Side-chain swaps in a minibinder against protein adenylyltransferase

Target, protein adenylyltransferase: MITLEDARRVIREHFDELRKLYGVKDIEIFGSYARNEQRTDSDLDLLVEFEQPVGLLTISMLQVHLSELLGVEVDVVPKNSLRKELWDEVSREAVKV

Starting binder: MKFLRKLLSNAVKKVRKTDYIEEFTIKNGDFEFVIKYDSYKDELKIKIRSPDGEDEIPFKTSDYENLYALVKKAIRIIRKYIEQ

Computed backbone of the complex, before any changes:
Amino acid sequence: MITLEDARRVIREHFDELRKLYGVKDIEIFGSYARNEQRTDSDLDLLVEFEQPVGLLTISMLQVHLSELLGVEVDVVPKNSLRKELWDEVSREAVKV
Amino acid sequence: MKFLRKLLSNAVKKVRKTDYIEEFTIKNGDFEFVIKYDSYKDELKIKIRSPDGEDEIPFKTSDYENLYALVKKAIRIIRKYIEQ
């Protein structure tokens, strides 16, 4: 099980390749990892802003790529897809990478 | 070093002129792999090129729980070609 700071460090170390390959502009961590409440089987929840709109293949490839880098299951939520009911909660807890 | 990170370090994303098609091209040694997804048809294909020829593996996305699961399958197939 990795920590929030481990996840931030690894993502930062690889950020240039994520930007070049997937068009990632910004990544924030939310959910159990951001609250330091993750369990062994918790997914790492990422809120991702892209430089341009992307399709489902790009999102899926990014999830697989990040899961391999981090050794945990990753769930990518595009920032423009976040439901309005969750905006305040997610924004309050989200941690910038 | 994990296999997937090494593999993807040589990948190139291409977006075709239509908004419906995304593809990733991965070069590894003598192999070239293209993962293509057509969101209008909901179809994924892997094209595999080698010195000995070209192969294409189509997938029905309906046979999989989601596109993430299908992409993991596609990567596993690519690994088999490389590790022969």
């Amino acid at each position: 099980m990795i920590t929030l700071e481990d996840a931030r460090r690894v993502i930062r170390e690889h950020f240039d390749e994520l930007r070049k390959l997937y068009g990632v502009k910004d990544i924030e961590i939310f959910g159990s990892y951001a609250r330091n409440e993750q369990r062994t089987d918790s997914d790492l929840d990422l809120l991702v802003e892209f430089e341009q709109p992307v399709g489902l293949l790009t999102i899926s490839m990014l999830q697989v790529h990040l899961s391999e880098l981090l050794g945990v299951e990753v769930d990518v939520v595009p920032k423009n897809s976040l439901r309005k009911e969750l905006w305040d909660e997610v924004s309050r807890e989200a941690v910038k990478v | 070093m994990k296999f997937l990170r090494k593999l993807l370090s040589n990948a190139v994303k291409k977006v075709r002129k239509t908004d419906y098609i995304e593809e990733f091209t991965i070069k590894n040694g003598d192999f070239e792999f293209v993962i293509k997804y057509d969101s209008y048809k909901d179809e994924l294909k892997i094209k595999i090129r080698s010195p000995d020829g070209e192969d294409e593996i189509p997938f029905k996305t309906s046979d999989y729980e989601n596109l993430y699961a299908l992409v993991k399958k596609a990567i596993r197939i690519i690994r088999k070609y490389i590790e022969q």

All structures and effects described here come from computational prediction, and none has been confirmed by experiment.

1. What does M1S/K80E do to the starting binder, the first baseline? Result: The pair is predicted to boost binding. At the binder's N-terminus, M1 has no stable contact, whereas S1 hydrogen-bonds through its backbone to target E68. Binder L8 also gains target V64. Position 80, in helix 2, stays off the interface. A better-seated first helix may explain the gain, and both swaps enter the baseline.

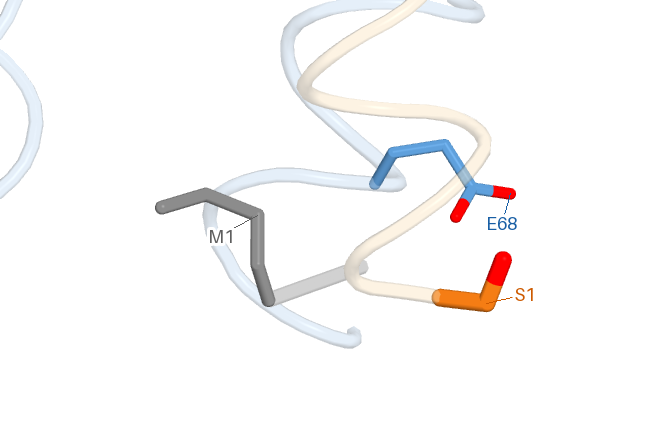
M1S beside target E68, with the old binder overlaid on the new pose; in close-ups the old side chain is gray, the new one orange and target residues blue. Throughout, dashed lines are the polar contacts of just the one model drawn; the text goes by what most predictions agree on, which may be fewer bonds.

2. How does A11Y/E22M fare? Result: Predicted affinity decreases sharply, and no reliable pose emerges. In the baseline, binder loop residue A11 rests against target L21, while E22 in strand 1 hydrogen-bonds to the target backbone from G55 to T58, where a helix begins. A carboxylate suits the exposed amides at a helix start, and methionine cannot replace it, though the bulky tyrosine may also contribute.

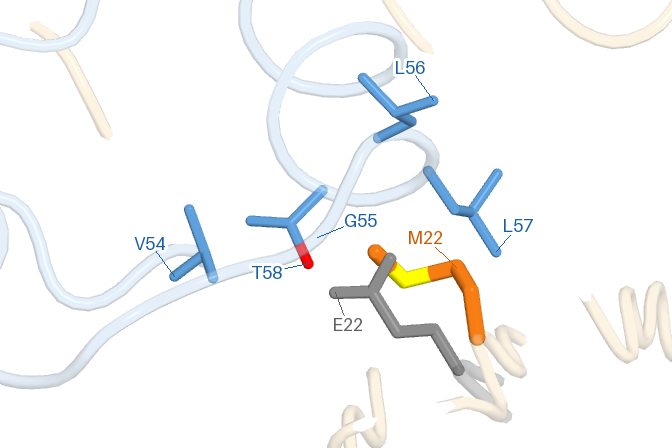
E22M overlaid on the earlier design's pose, with target V54, G55, L56, L57 and T58.

3. What follows from A11L/F24L/L67E? Result: The trio is predicted to diminish binding greatly, leaving the binder's placement uncertain. Binder F24, in strand 1, normally covers target L21, Y22, L57, T58 and M61, and L67 in helix 2 meets target L56. Shrinking the ring and putting a charge beside a target leucine could both spoil hydrophobic packing, but neither can be separated from A11L.

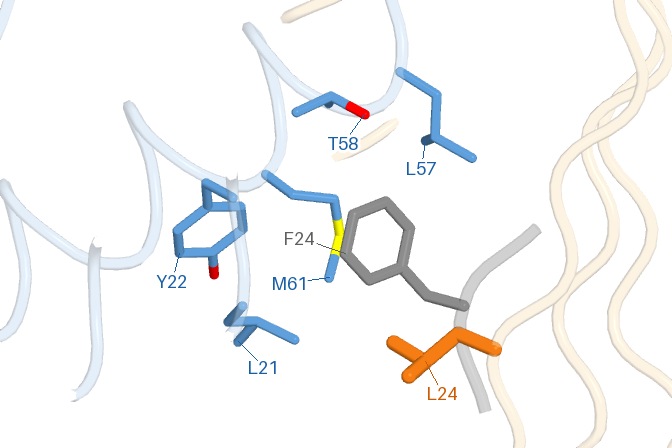
F24L overlaid on the earlier design's pose, with target L21, Y22, L57, T58 and M61.

4. What is the effect of L44S/V71P? Result: A large decrease in predicted affinity, with no trustworthy model of the complex. Binder V71 ordinarily sits against target S60 and M61, and proline there could distort helix 2. L44, in strand 3, only grazes target L57, so serine there may matter more to the binder's own fold.

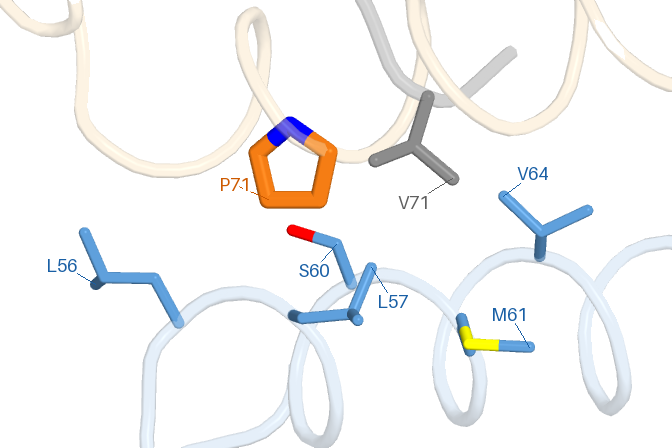
V71P with target L56, L57, S60, M61 and V64.

5. How does L4T/R5S/K36E compare with the baseline? Result: Predicted affinity increases. In binder helix 1, the smaller T4 still meets target E68, and S5 keeps the arginine's contacts with target E68 and L69. In strand 2, E36 gives up a faint touch on target L57. Binder S1 adds a backbone-to-backbone hydrogen bond with target E68, while E22 loses its bond to the target T58 backbone. Shorter side chains may let helix 1 settle closer. All three swaps are carried forward.

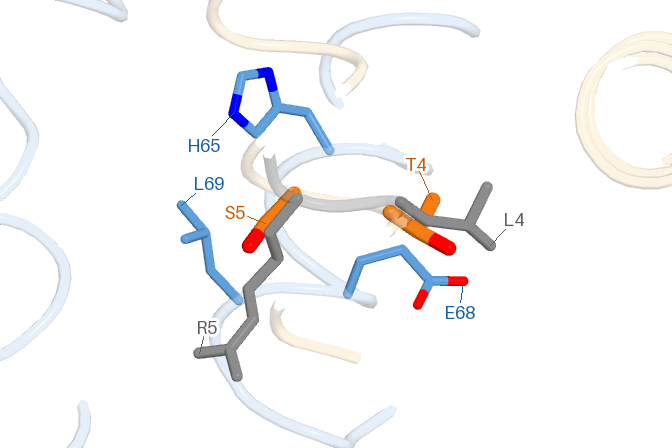
R5S and L4T with target H65, E68 and L69.

6. What happens with K14E/Y68K? Result: This candidate is predicted to boost binding. In binder helix 2, Y68 lies against target Q63 and V64 and hydrogen-bonds to E73. K68 keeps Q63, forms salt bridges with target E73 and D75, and bonds to the V74 backbone. A flexible, positive side chain suits this acidic patch and probably explains the gain, although the loop swap K14E, which makes no contact, is not tested alone. Binder S1 loses its newest bond, and Y37 gains target L56. Both swaps join the baseline.

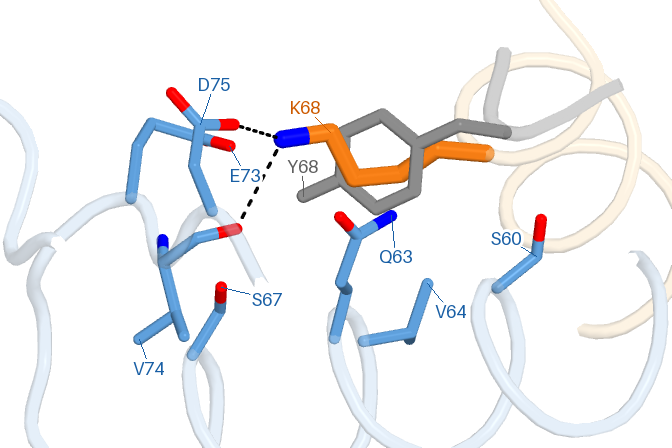
Y68K with target S60, Q63, V64, S67, E73, V74 and D75.

7. Where does S9R/Y64R lead? Result: Predicted affinity decreases. In binder helix 1, S9 only brushes target E17 and H65, while R9 lies against E17 without forming a salt bridge. Binder loop position 64 makes no lasting contact either way, and L8 loses target V64. The long arginine may nudge helix 1 out of place.

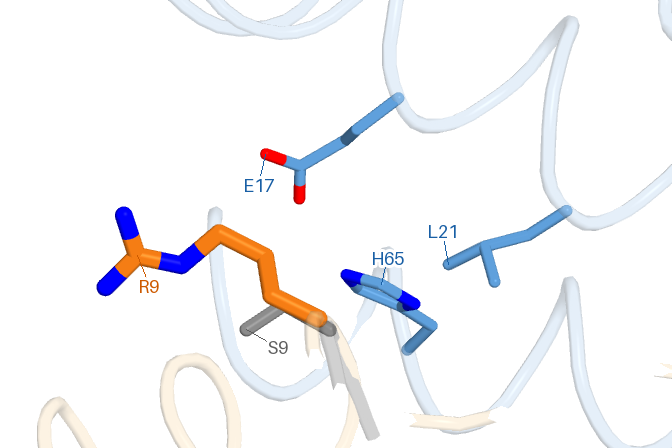
S9R with target E17, L21 and H65.

8. And what of Y64R/I75L? Result: Predicted affinity is essentially unchanged, so the baseline stays. Binder R64 again points to no target partner, and leucine at 75 in helix 2 skims target V64 just as isoleucine does. Binder L8 loses target V64 here too, so that loss alone need not be costly. The comparison suggests that S9R is the main burden in candidate 7.

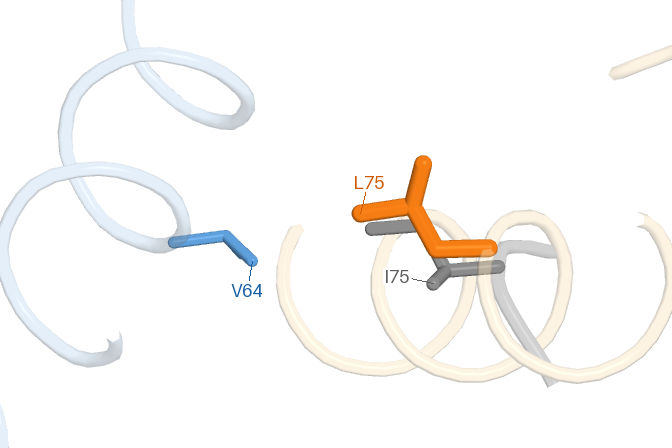
I75L with target V64.

9. What does L8N/K13T/L67N do? Result: It is predicted to diminish binding severely. Binder N8 loses the leucine's hold on target V64 and H65, and loop residue T13 loses the lysine's hydrogen bond to target T58. N67 keeps target L56 but not S60. Binder S1, T4 and S5 also let go of target E68 and L69, which suggests that helix 1 needs a nonpolar anchor, though the swaps' shares are unknown.

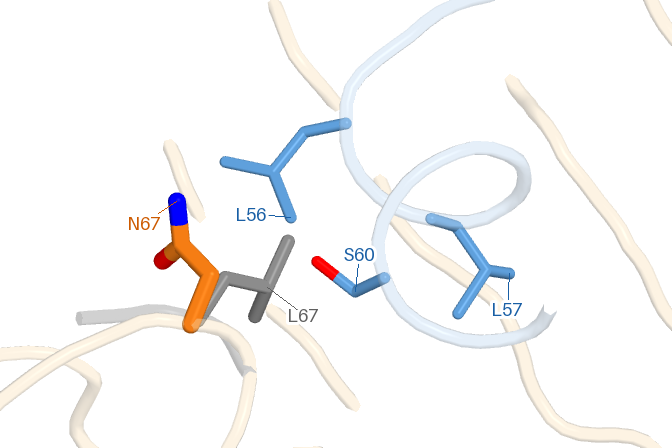
L67N with target L56, L57 and S60.

10. How does the binder respond to A11L/L44M? Result: Its predicted affinity decreases. Binder A11 now only grazes target L21, whereas L11 reaches L21, Y22 and M61. M44, like the leucine, hardly meets target L57. Meanwhile binder S5, L8 and Y37 lose target L69, V64 and L56, respectively. Extra bulk in the loop may win local contact at the expense of the wider fit.

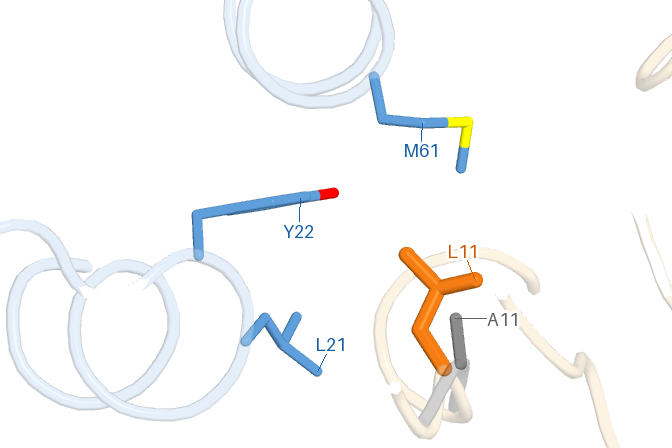
A11L with target L21, Y22 and M61.

11. What comes of F24Y/K72Q? Result: The swaps are predicted to diminish binding. Binder Y24 keeps the ring's contacts and adds hydrogen bonds to target T58 and the L21 backbone. In helix 2, Q72 still meets target V64 but lacks the lysine's salt bridge to target E73. The missing charge may be the cost, or the new bonds may not repay burying a hydroxyl.

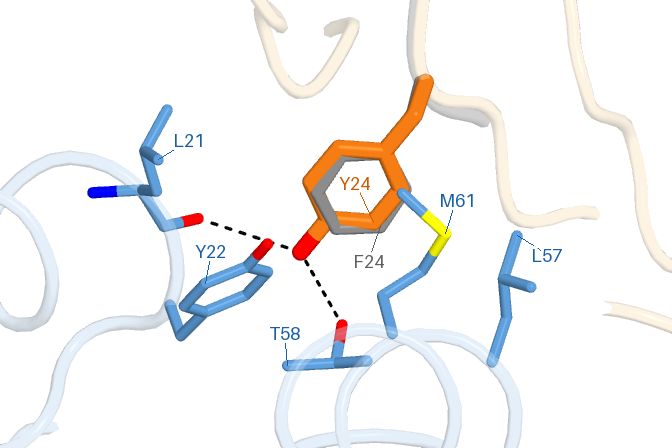
F24Y with target L21, Y22, L57, T58 and M61.

12. What is the outcome of A11E/E23R/V71N? Result: Predicted affinity decreases steeply. Binder N71 hydrogen-bonds to target S60 and keeps M61, but loses the valine's contact with V64. E11 leaves target L21, and position 23 in strand 1 stays marginal. Binder S1 and K13 lose their hydrogen bonds too. Polar groups at 11 and 71 probably suit these greasy surroundings poorly.

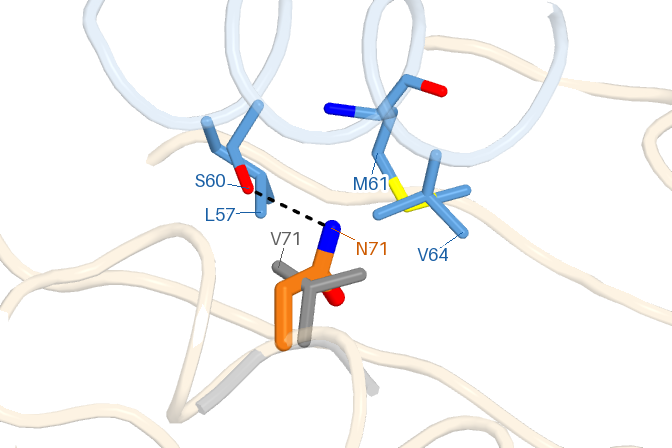
V71N with target L57, S60, M61 and V64.

13. How does L8F/S9R perform? Result: A decrease in predicted affinity. Binder F8 keeps target H65 but trades V64 for L21 and M61, R9 only brushes target E17, and S5 loses target L69. The ring may shift helix 1, but S9R is already suspect, so phenylalanine cannot be judged by itself.

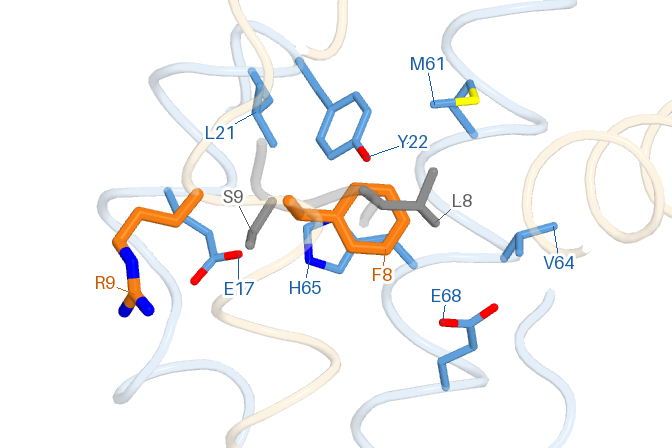
L8F and S9R with target E17, L21, Y22, M61, V64, H65 and E68.

14. What happens when the binder's strands carry E22H/F24L/I35L? Result: The combination is predicted to diminish binding drastically. Binder H22 touches target L57 but makes none of the glutamate's hydrogen bonds. L24 keeps target L57 and M61 while losing Y22 and T58. In strand 2, L35 only skims target L57 and M61, which isoleucine contacts firmly. The polar anchor and the hydrophobic center appear to weaken together.

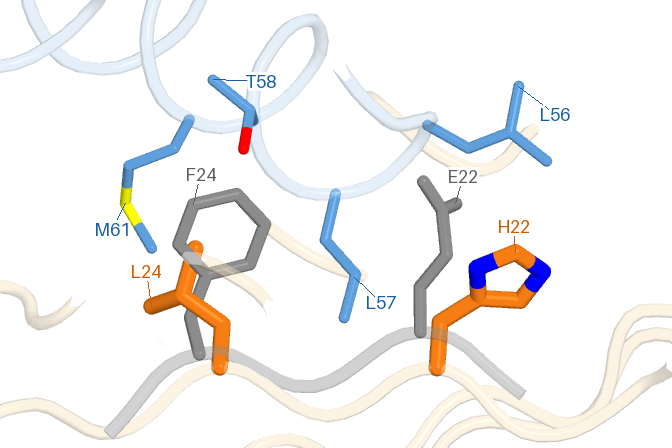
E22H and F24L with target L56, L57, T58 and M61, the old binder overlaid on the new pose.

15. What about E22Q/L67K? Result: Predicted affinity decreases by a wide margin. Binder Q22 still lies against target G55 and L57, yet the hydrogen bonds vanish. Since glutamine is close to glutamate in shape, the charge seems to matter. K67 also pulls back from target L56 and S60, and binder Y37 loses L56, so either swap could be responsible.

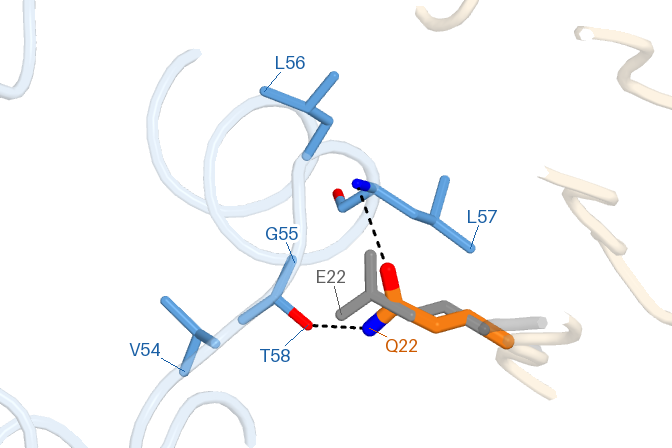
E22Q with target V54, G55, L56, L57 and T58.

16. What does S5N/A11G/E23D bring? Result: It is predicted to diminish binding. Binder N5 adds target E68 to the serine's contact with L69, while G11 and D23 remain on the fringes of target L21 and L57. Binder F24, though unchanged, loses target L57 and T58. Glycine and aspartate may loosen the loop and strand that position this ring.

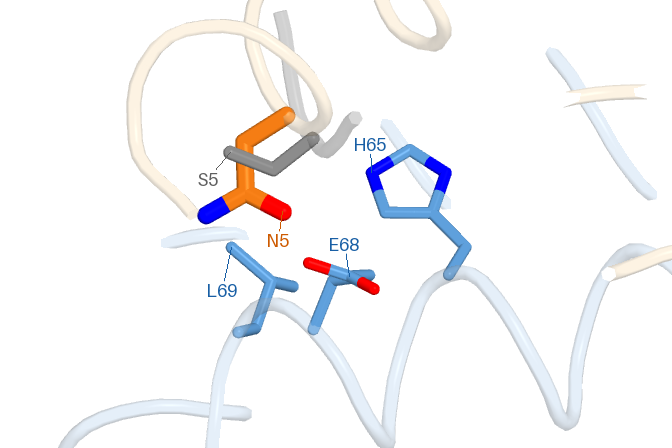
S5N with target H65, E68 and L69.

17. How does T4V/L44R turn out? Result: Predicted affinity decreases. Binder V4 meets target E68 as threonine does, and R44 loses the slight touch on target L57. Further off, binder I35, L67 and K68 lose target M61, S60 and Q63, respectively. The swapped residues' own contacts explain little, but a charge at 44 may disturb the fold behind the interface.

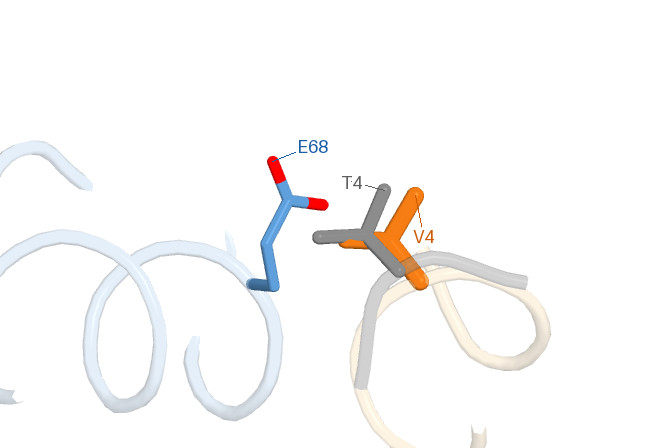
T4V with target E68.

18. What is the effect of S9R/F24W? Result: This pair is predicted to diminish binding. Binder W24 keeps the phenylalanine's partners, adds target L21 and hydrogen-bonds to target T58, while R9 stays at the edge of target E17. Helix 1 rearranges, with binder T4 bonding to target E68 in place of S1, and S5 losing target L69. With S9R present, the tryptophan's own effect is unclear.

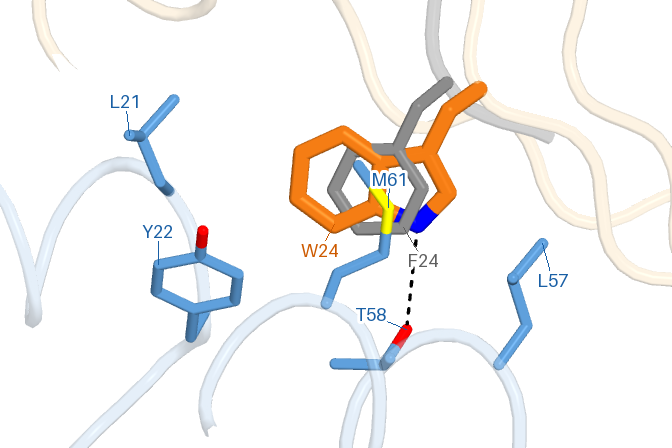
F24W with target L21, Y22, L57, T58 and M61.

19. What follows from S1P/L8S? Result: Predicted affinity decreases dramatically. Binder P1, which cannot offer the same backbone hydrogen-bond donor, loses the link to target E68. S8 no longer reaches target V64 or H65, and S5 slips off target L69. As with L8N, a small polar residue at 8 seems to leave helix 1 poorly anchored.

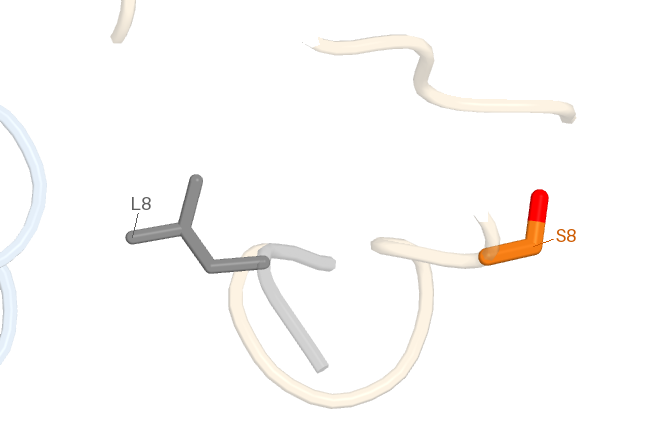
L8S, with the old binder overlaid on the new pose and no target residue near enough to draw.

The best design overall is candidate 6, which carries M1S/L4T/R5S/K14E/K36E/Y68K/K80E. Its interface is modelled with confidence, and its predicted affinity is far above that of the starting binder.

Final binder: SKFTSKLLSNAVKEVRKTDYIEEFTIKNGDFEFVIEYDSYKDELKIKIRSPDGEDEIPFKTSDYENLKALVKKAIRIIREYIEQ

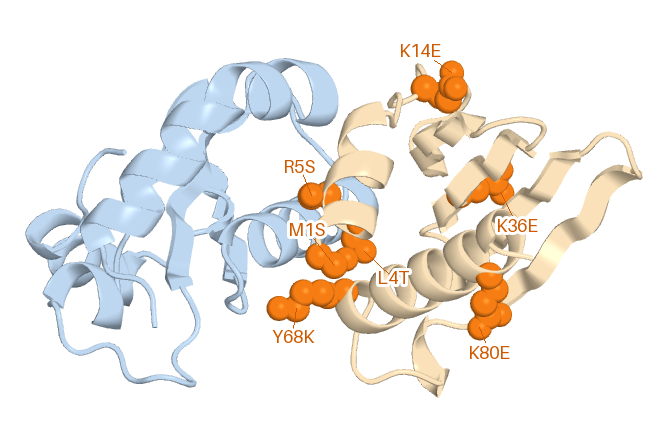
The final complex, with the target pale blue, the binder pale orange and side chains that differ from the start as orange spheres.

What does this target want from a binder? Since the swaps come in groups, the answer rests on patterns. The predictions favor a hydrophobic center over target L56, L57, M61 and V64, supplied by binder F24, I35, Y37, L67 and V71, with L8 holding helix 1 against target V64 and H65. Around it they favor glutamate at binder 22 for the target's G55 to T58 backbone, K13 for target T58, and lysines at 68 and 72 for the acidic patch at target E73 and D75. Small polar residues at binder 1, 4 and 5 fit beside target E68 and L69.

The predictions disfavor replacing binder E22, even with glutamine, putting polar residues at 8, 67 or 71, putting proline in helix 2, and shrinking F24. Every candidate with S9R, or with a change at binder A11 or L44, also has lower predicted affinity. Added contacts, such as those from larger side chains at 11 and 24, are no guarantee of better predicted binding.